Engineer: The target is holo-[acyl-carrier-protein] synthase from the Parcubacteria group: MIGIDIADIKRFKKIKQEDFSLWEKVFTDSEWEYCFNKPNPSQHLAGIFASKEAVMKAVGSDIMKRYDLIEVTHDGNGKPNVVLKTKEIHKLEISISHDGGLAIAVAIKIK

The starting design is an 84-residue minibinder: GLEEEFVKAAAEVLEEKFGIKISEEQLEEYFKYAEENPDDFEYKYDPEGEDSPDSRLAAAMALKLALMLRKLGFSEELKAYLNQ

How does it sit?

Analyst: Binder helices 1 and 3 cover a hydrophobic strand surface that includes target Ile2, Ile4, Ile6, Ile104 and Ile108. In a binder loop, Glu48 hydrogen-bonds to target His44 and His74 and pairs backbones with target Ile96. All structures and binding effects here are computed, not measured.

Engineer: What do glutamate 5 to phenylalanine and aspartate 54 to phenylalanine in the binder do?

Analyst: Predicted binding weakens. Glu5 lay against target Ile2, and Asp54 against target Glu93 and Ile110. The mutant has no reliable placement, so the cause is unclear.

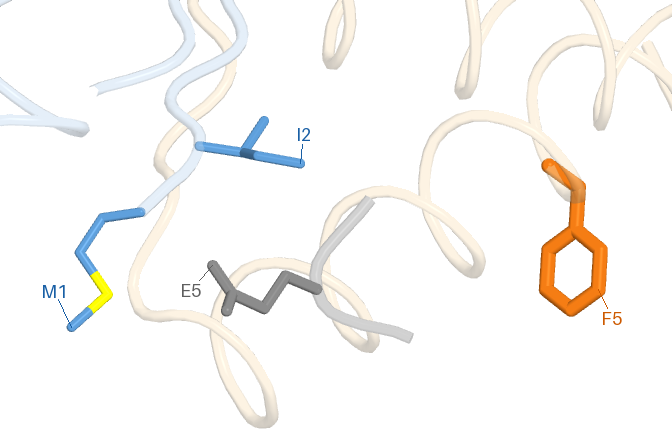
Glutamate 5 to phenylalanine, overlaid on the earlier pose by target Met1 and Ile2, with the old side chain gray, the new orange and the target blue. Here and below, any dashes link polar atoms that lie close in one sampled model; the text follows the consensus of the predictions, so the two can differ.

Engineer: Are phenylalanine 6 to leucine, valine 13 to tryptophan and tyrosine 45 to phenylalanine worth it?

Analyst: Probably not; binding is predicted to fall. Phe6 and Val13 covered target Ile4, and Tyr45 met target Ser97. Tryptophan may be too bulky, though the mutant's pose is uncertain.

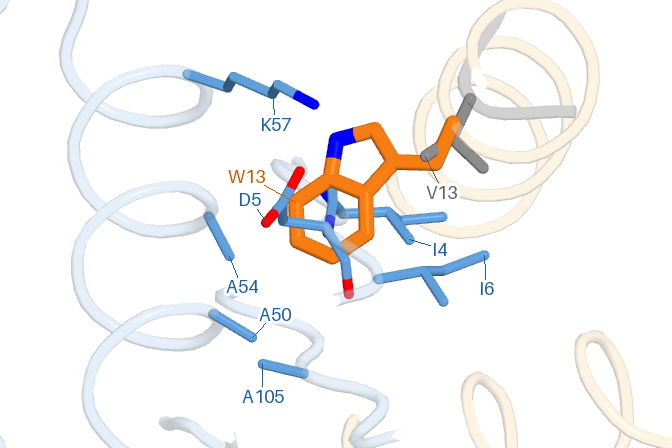
Valine 13 to tryptophan, overlaid on the earlier pose by target Ile4, Asp5 and Ile6.

Engineer: Would alanine 10 to valine and aspartate 46 to glutamate compromise the hold?

Analyst: Unlikely; the modelled hold stays about the same. Both positions only graze the target before and after, although binder Tyr45 gains a hydrogen bond to target Ser95.

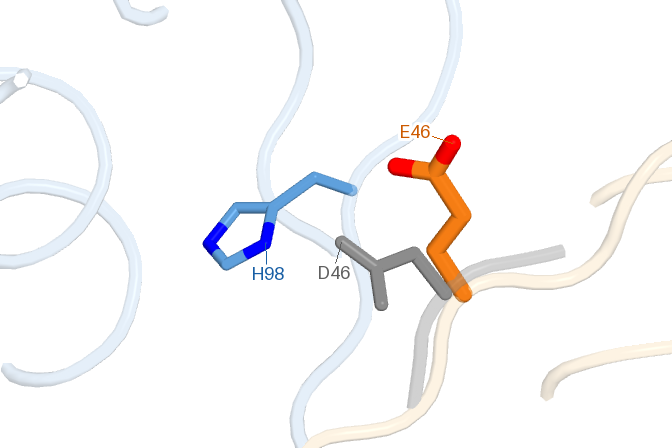
Aspartate 46 to glutamate, beside target His98.

Engineer: Do glycine 49 to proline and glutamate 50 to serine improve affinity?

Analyst: Yes, predicted affinity improves, making this the best design so far. Gly49 brushed target Gly78, Lys79 and Pro80, and neither new residue makes steady contact. Proline may stiffen the loop, but contacts don't explain the gain.

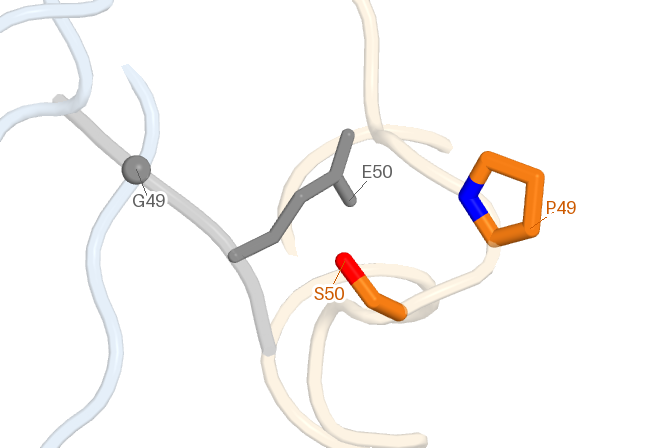
Glycine 49 to proline and glutamate 50 to serine, with the old binder overlaid on the new pose.

Engineer: Building on that, what follows from lysine 44 to arginine and leucine 65 to alanine?

Analyst: Computed binding weakens. Leu65 rested on target Ile4 and Ile104, whereas alanine scarcely reaches the latter, possibly leaving a hydrophobic gap. Position 44 also loses its faint touch on target His98.

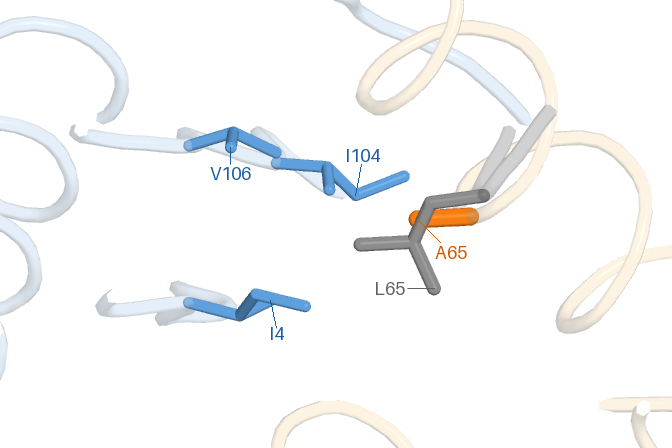
Leucine 65 to alanine, near target Ile4, Ile104 and Val106.

Engineer: Is aspartate 46 to glutamate worthwhile with proline 47 to glycine?

Analyst: Probably; a gain is predicted, and both swaps are kept. Neither old residue had steady contact. Glu46 now hydrogen-bonds to target His44, His74 and His98 and pairs backbones with target Ile96, much as binder Glu48 did initially. It made no such bonds in the earlier mutant, so the altered loop probably lets it reach.

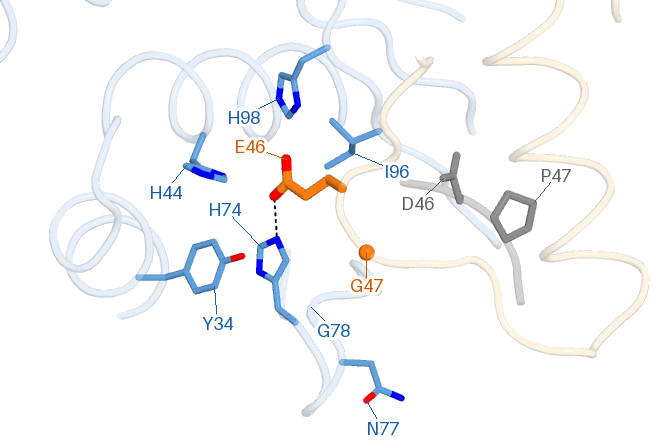
Aspartate 46 to glutamate and proline 47 to glycine, overlaid in the new pose by target His44, His74, Ile96 and His98.

Engineer: Would alanine 58 to arginine and leucine 65 to valine loosen the hold?

Analyst: Yes, that is the prediction. Arg58 loses alanine's contacts with target Glu93 and Ile108, and Val65 meets target Ile6 instead of Ile4 and Ile104. Binder Glu46 also loses its bond to target His74. A long, charged side chain may not fit at 58.

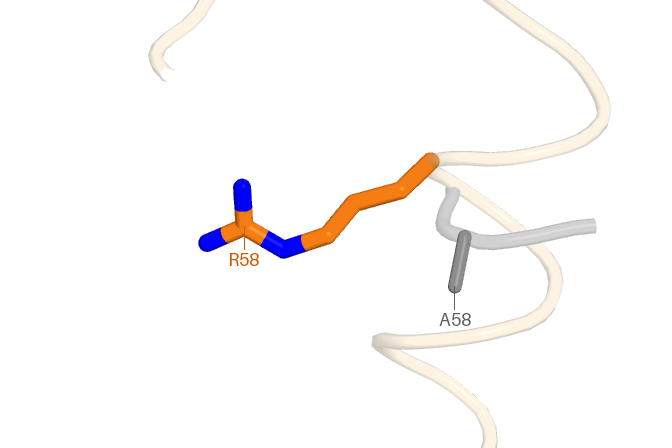
Alanine 58 to arginine, with the old binder overlaid on the new pose.

Engineer: Does affinity improve with glutamate 5 to aspartate and phenylalanine 18 to histidine?

Analyst: No, predicted affinity drops. The shorter Asp5 loses a hydrogen bond to the backbone of target Met1. His18 gains one to the backbone of target Ile6, but binder Val13 slips off target Asp5 and Ile6, so the losses may outweigh it.

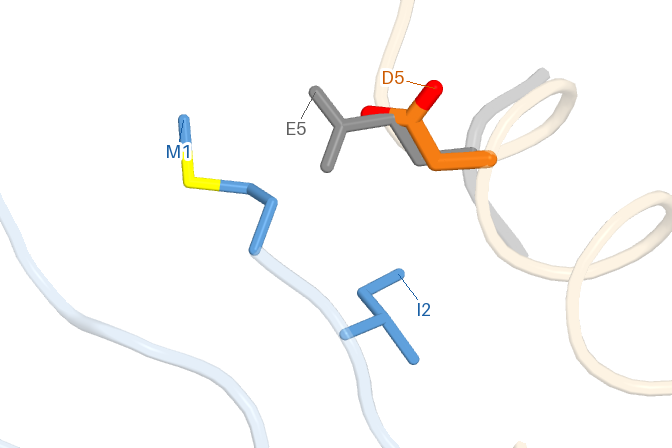
Glutamate 5 to aspartate, beside target Met1 and Ile2.

Engineer: What happens with glutamate 5 to tryptophan, phenylalanine 6 to methionine and proline 49 to valine?

Analyst: Modelled binding becomes far weaker. Glu5 and Phe6 engaged target Met1, Ile2 and Ile4, while Pro49 skimmed target Lys79. The mutant cannot be placed reliably, and no single swap can be blamed.

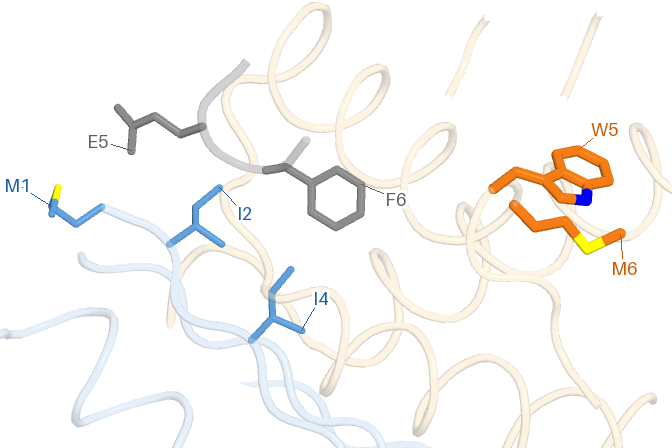
Glutamate 5 to tryptophan and phenylalanine 6 to methionine, overlaid on the earlier pose by target Met1, Ile2 and Ile4.

Engineer: Any value in alanine 59 to valine with methionine 61 to asparagine?

Analyst: Probably not; binding is predicted to fall sharply. Met61 covered target Ile2, Val106 and Ile108, a greasy patch that short, polar asparagine hardly reaches. Position 59 just grazes target Ser95 either way, so the contacts suggest 61 matters, without isolating it.

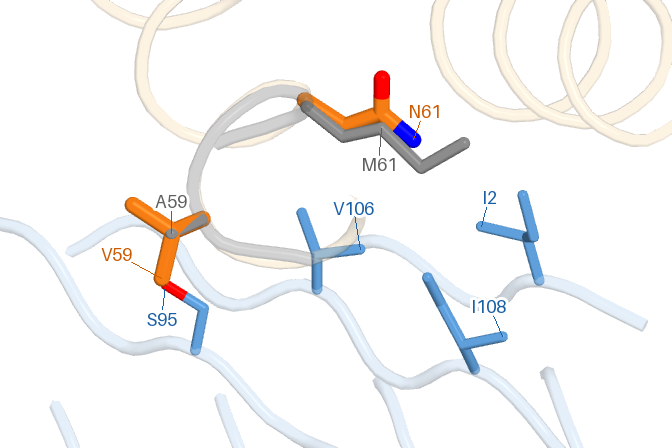
Methionine 61 to asparagine and alanine 59 to valine, near target Ile2, Ser95, Val106 and Ile108.

Engineer: Would aspartate 54 to lysine, alanine 58 to lysine and methionine 61 to tryptophan compromise the hold?

Analyst: Yes, severely, in the prediction. The binder sits differently: positions 54 and 58 both leave target Glu93, and Trp61 lands on target Leu102. The added bulk and charge may keep helix 3 from seating as before.

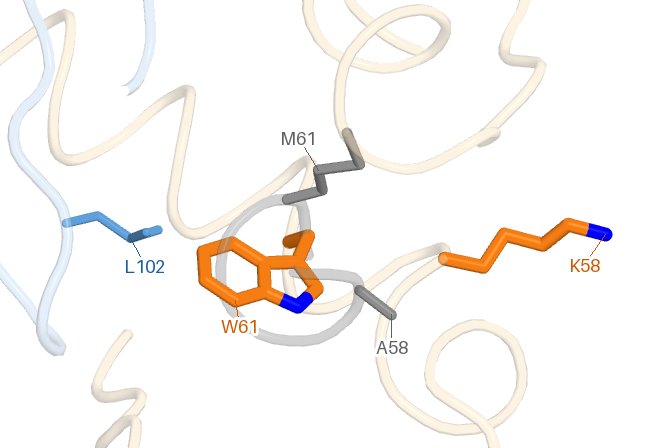
Methionine 61 to tryptophan and alanine 58 to lysine, overlaid in the new pose by target Leu102.

Engineer: Do valine 13 to alanine and glutamate 46 to methionine raise affinity?

Analyst: No, computed affinity drops. Ala13 keeps target Ile4 and Ile6 but loses target Asp5, and the pose changes. Met46 loses all of glutamate's steady contacts, plausibly because it lacks a carboxylate for the target's histidines.

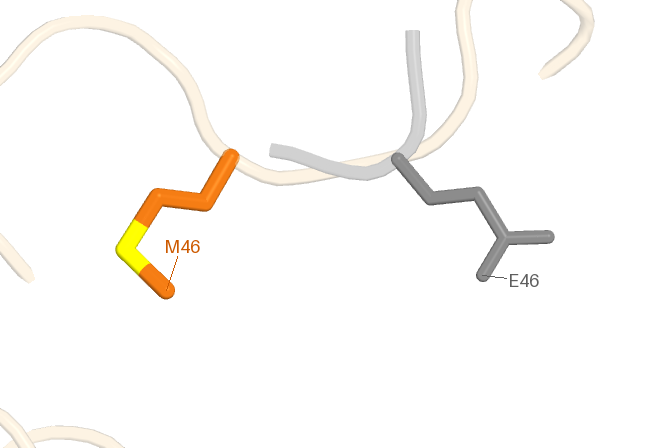
Glutamate 46 to methionine, with the old binder overlaid on the new pose.

Engineer: What effect do tyrosine 45 to methionine and glutamate 76 to aspartate have?

Analyst: Predicted binding strengthens, and both carry forward. Loop position 45 still only brushes target Ser95, Ile96 and Ser97, and position 76, in helix 4, has no stable contact. The contacts offer no explanation.

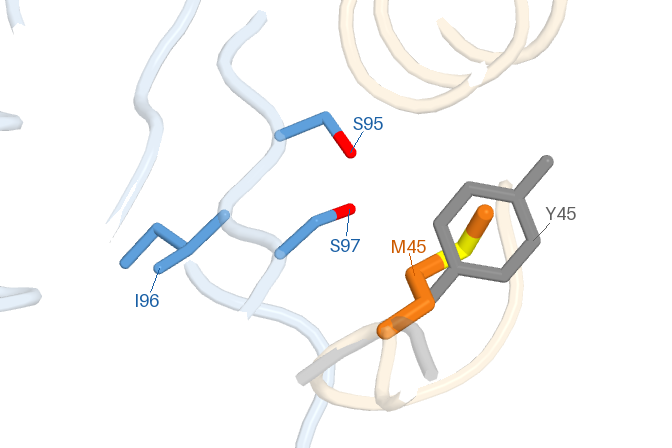
Tyrosine 45 to methionine, beside target Ser95, Ile96 and Ser97.

Engineer: Are alanine 10 to valine, aspartate 54 to glutamate and methionine 61 to tyrosine worth making?

Analyst: Probably; a gain is predicted, giving a new best design so far. Val10 settles onto target Ile4, which alanine only grazed. Glu54 adds target Ile108 to Glu93 and Ile110, and Tyr61 keeps methionine's partners. Fuller packing may help, though the credit cannot be divided.

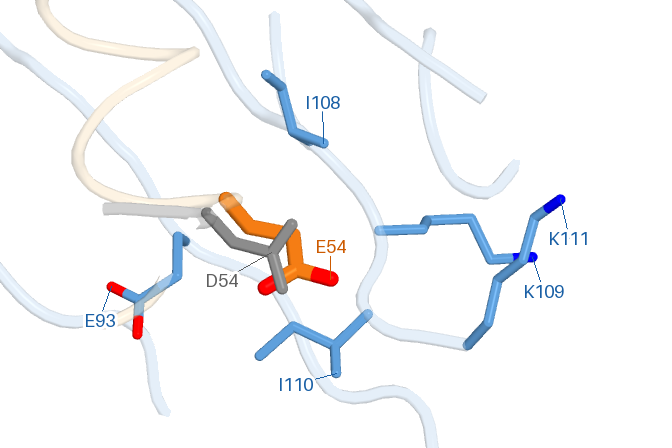
Aspartate 54 to glutamate, near target Glu93, Ile108 and Ile110.

Engineer: Would alanine 58 to isoleucine and tyrosine 61 to isoleucine hurt the hold?

Analyst: Yes, a large loss is expected. Both old residues lay on target Val106 and Ile108. Branched side chains may fit poorly there despite being hydrophobic, but there is no dependable pose to show it.

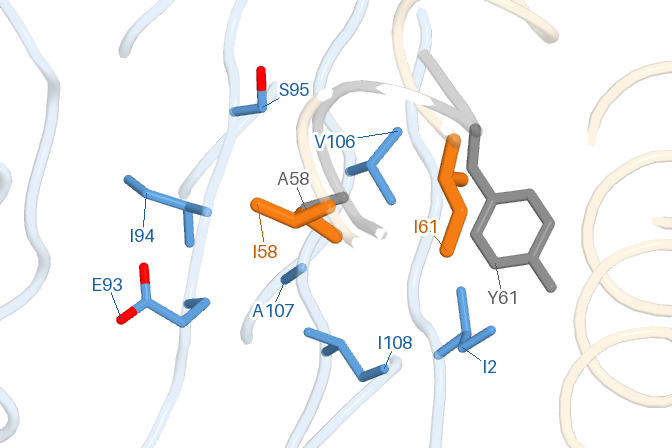
Alanine 58 to isoleucine and tyrosine 61 to isoleucine, near target Ile2, Val106 and Ile108.

Engineer: Is affinity better with glutamate 46 to proline and alanine 58 to glycine?

Analyst: No, predicted affinity drops steeply. Pro46, with neither a carboxylate nor a backbone NH, loses the bonds to target His44, His74 and Ile96. Gly58 lacks the methyl group that met target Val106 and Ile108. Either loss could contribute.

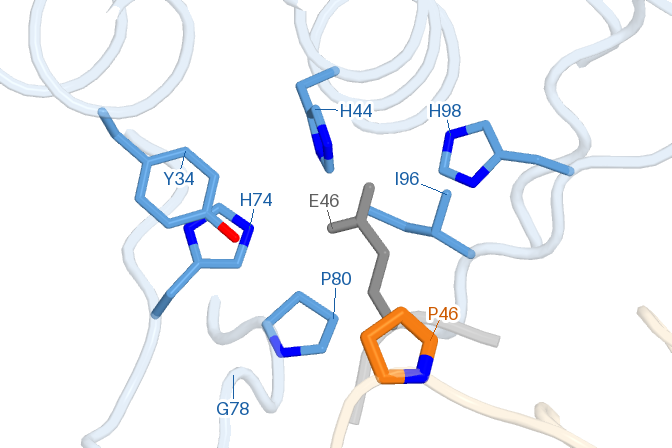
Glutamate 46 to proline, near target His44, His74 and Ile96.

Engineer: What comes of valine 13 to phenylalanine, glutamate 42 to leucine and glutamate 48 to glutamine?

Analyst: Modelled binding weakens. Phe13 presses more closely on target Ile4, Asp5 and Ile6, but binder Glu16 loses its salt bridge to target Lys57, perhaps because the ring displaces helix 1. Leu42 loses a backbone hydrogen bond to target Asp99, and position 48 stays peripheral.

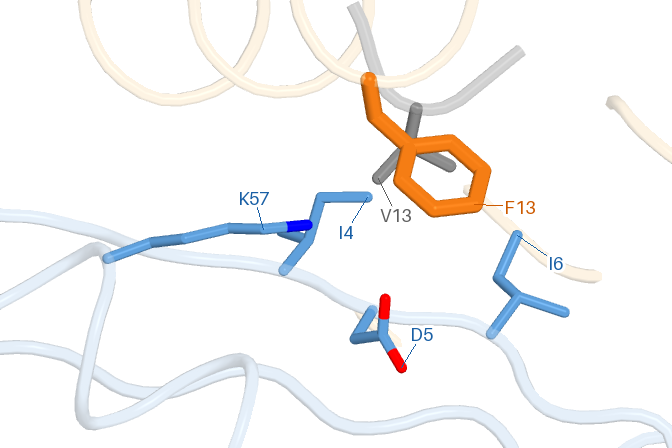
Valine 13 to phenylalanine, beside target Ile4, Asp5, Ile6 and Lys57.

Engineer: Would glycine 47 to tyrosine and serine 50 to glutamine pay off?

Analyst: Probably not; a large fall in binding is predicted. Tyr47 gains packing on target Gly78, Lys79 and Pro80 and a hydrogen bond to target Ser95. However, position 50 leaves target Lys79, and binder Phe41 and Glu42 leave target Asp99. The loop may need glycine's flexibility.

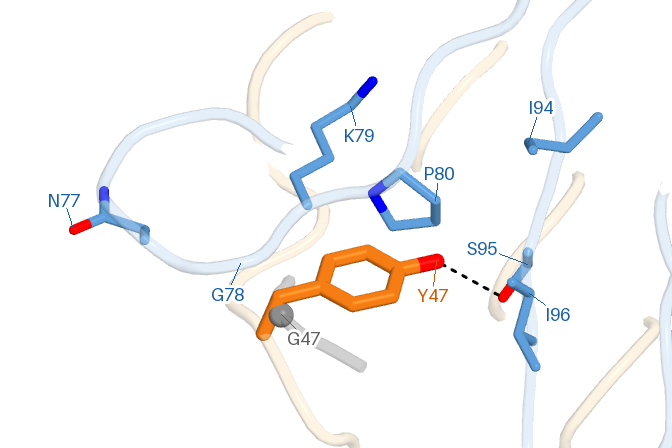
Glycine 47 to tyrosine, near target Gly78, Lys79, Pro80 and Ser95.

Engineer: Would glutamate 3 to phenylalanine and glutamate 42 to glycine compromise the hold?

Analyst: Unlikely; the predicted hold tightens, and both stay. Position 3 has no steady contact either way. Gly42 gives up the backbone bond to target Asp99, but binder Tyr43 replaces Phe41 against that residue, and binder Leu2 reaches target Ile108. The benefit may be indirect.

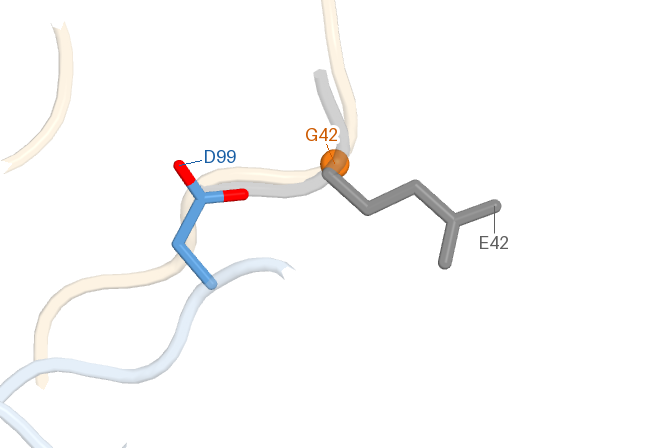
Glutamate 42 to glycine, beside target Asp99.

Engineer: Which design is best overall?

Analyst: That last mutant, with a confidently modelled interface and far better predicted binding than the start: GLFEEFVKAVAEVLEEKFGIKISEEQLEEYFKYAEENPDDFGYKMEGEPSDSPESRLAAAYALKLALMLRKLGFSDELKAYLNQ

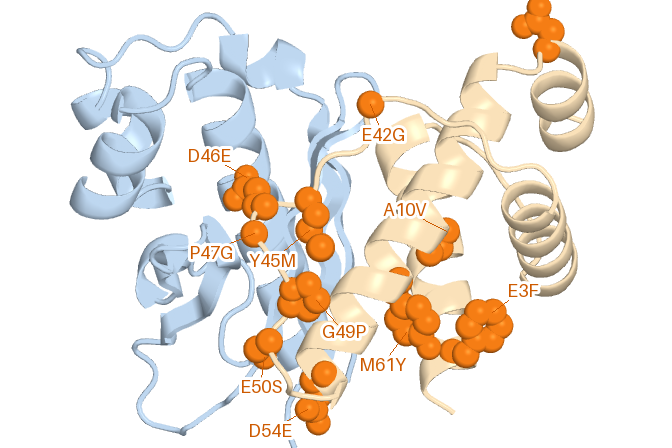
The final complex, with the target pale blue, the binder pale orange and side chains changed from the start as orange spheres.

Engineer: What does this target want from a binder?

Analyst: The predictions favor hydrophobic cover for its strands. In binder helix 1, Leu2, Phe6, Val10, Val13 and Phe18 cover target Ile2, Ile4 and Ile6. Helix 3 does best with a small Ala58, a large Tyr61 and a full-length Leu65, flanked by Glu54 and Leu69. Binder Glu16, Lys17 and Arg70 add salt bridges to target Lys57, Asp5 and Asp99, respectively.

They also favor a polar anchor: binder Glu46 bonding to target His44, His74 and the Ile96 backbone, from a loop containing Gly47, Pro49 and Ser50.

They argue against aromatics at binder positions 5, 13 and 47, bulk or glycine at 58, shorter side chains at 61 and 65, and nonpolar replacements for Glu46. Those swaps all came in groups, so each rule is an inference.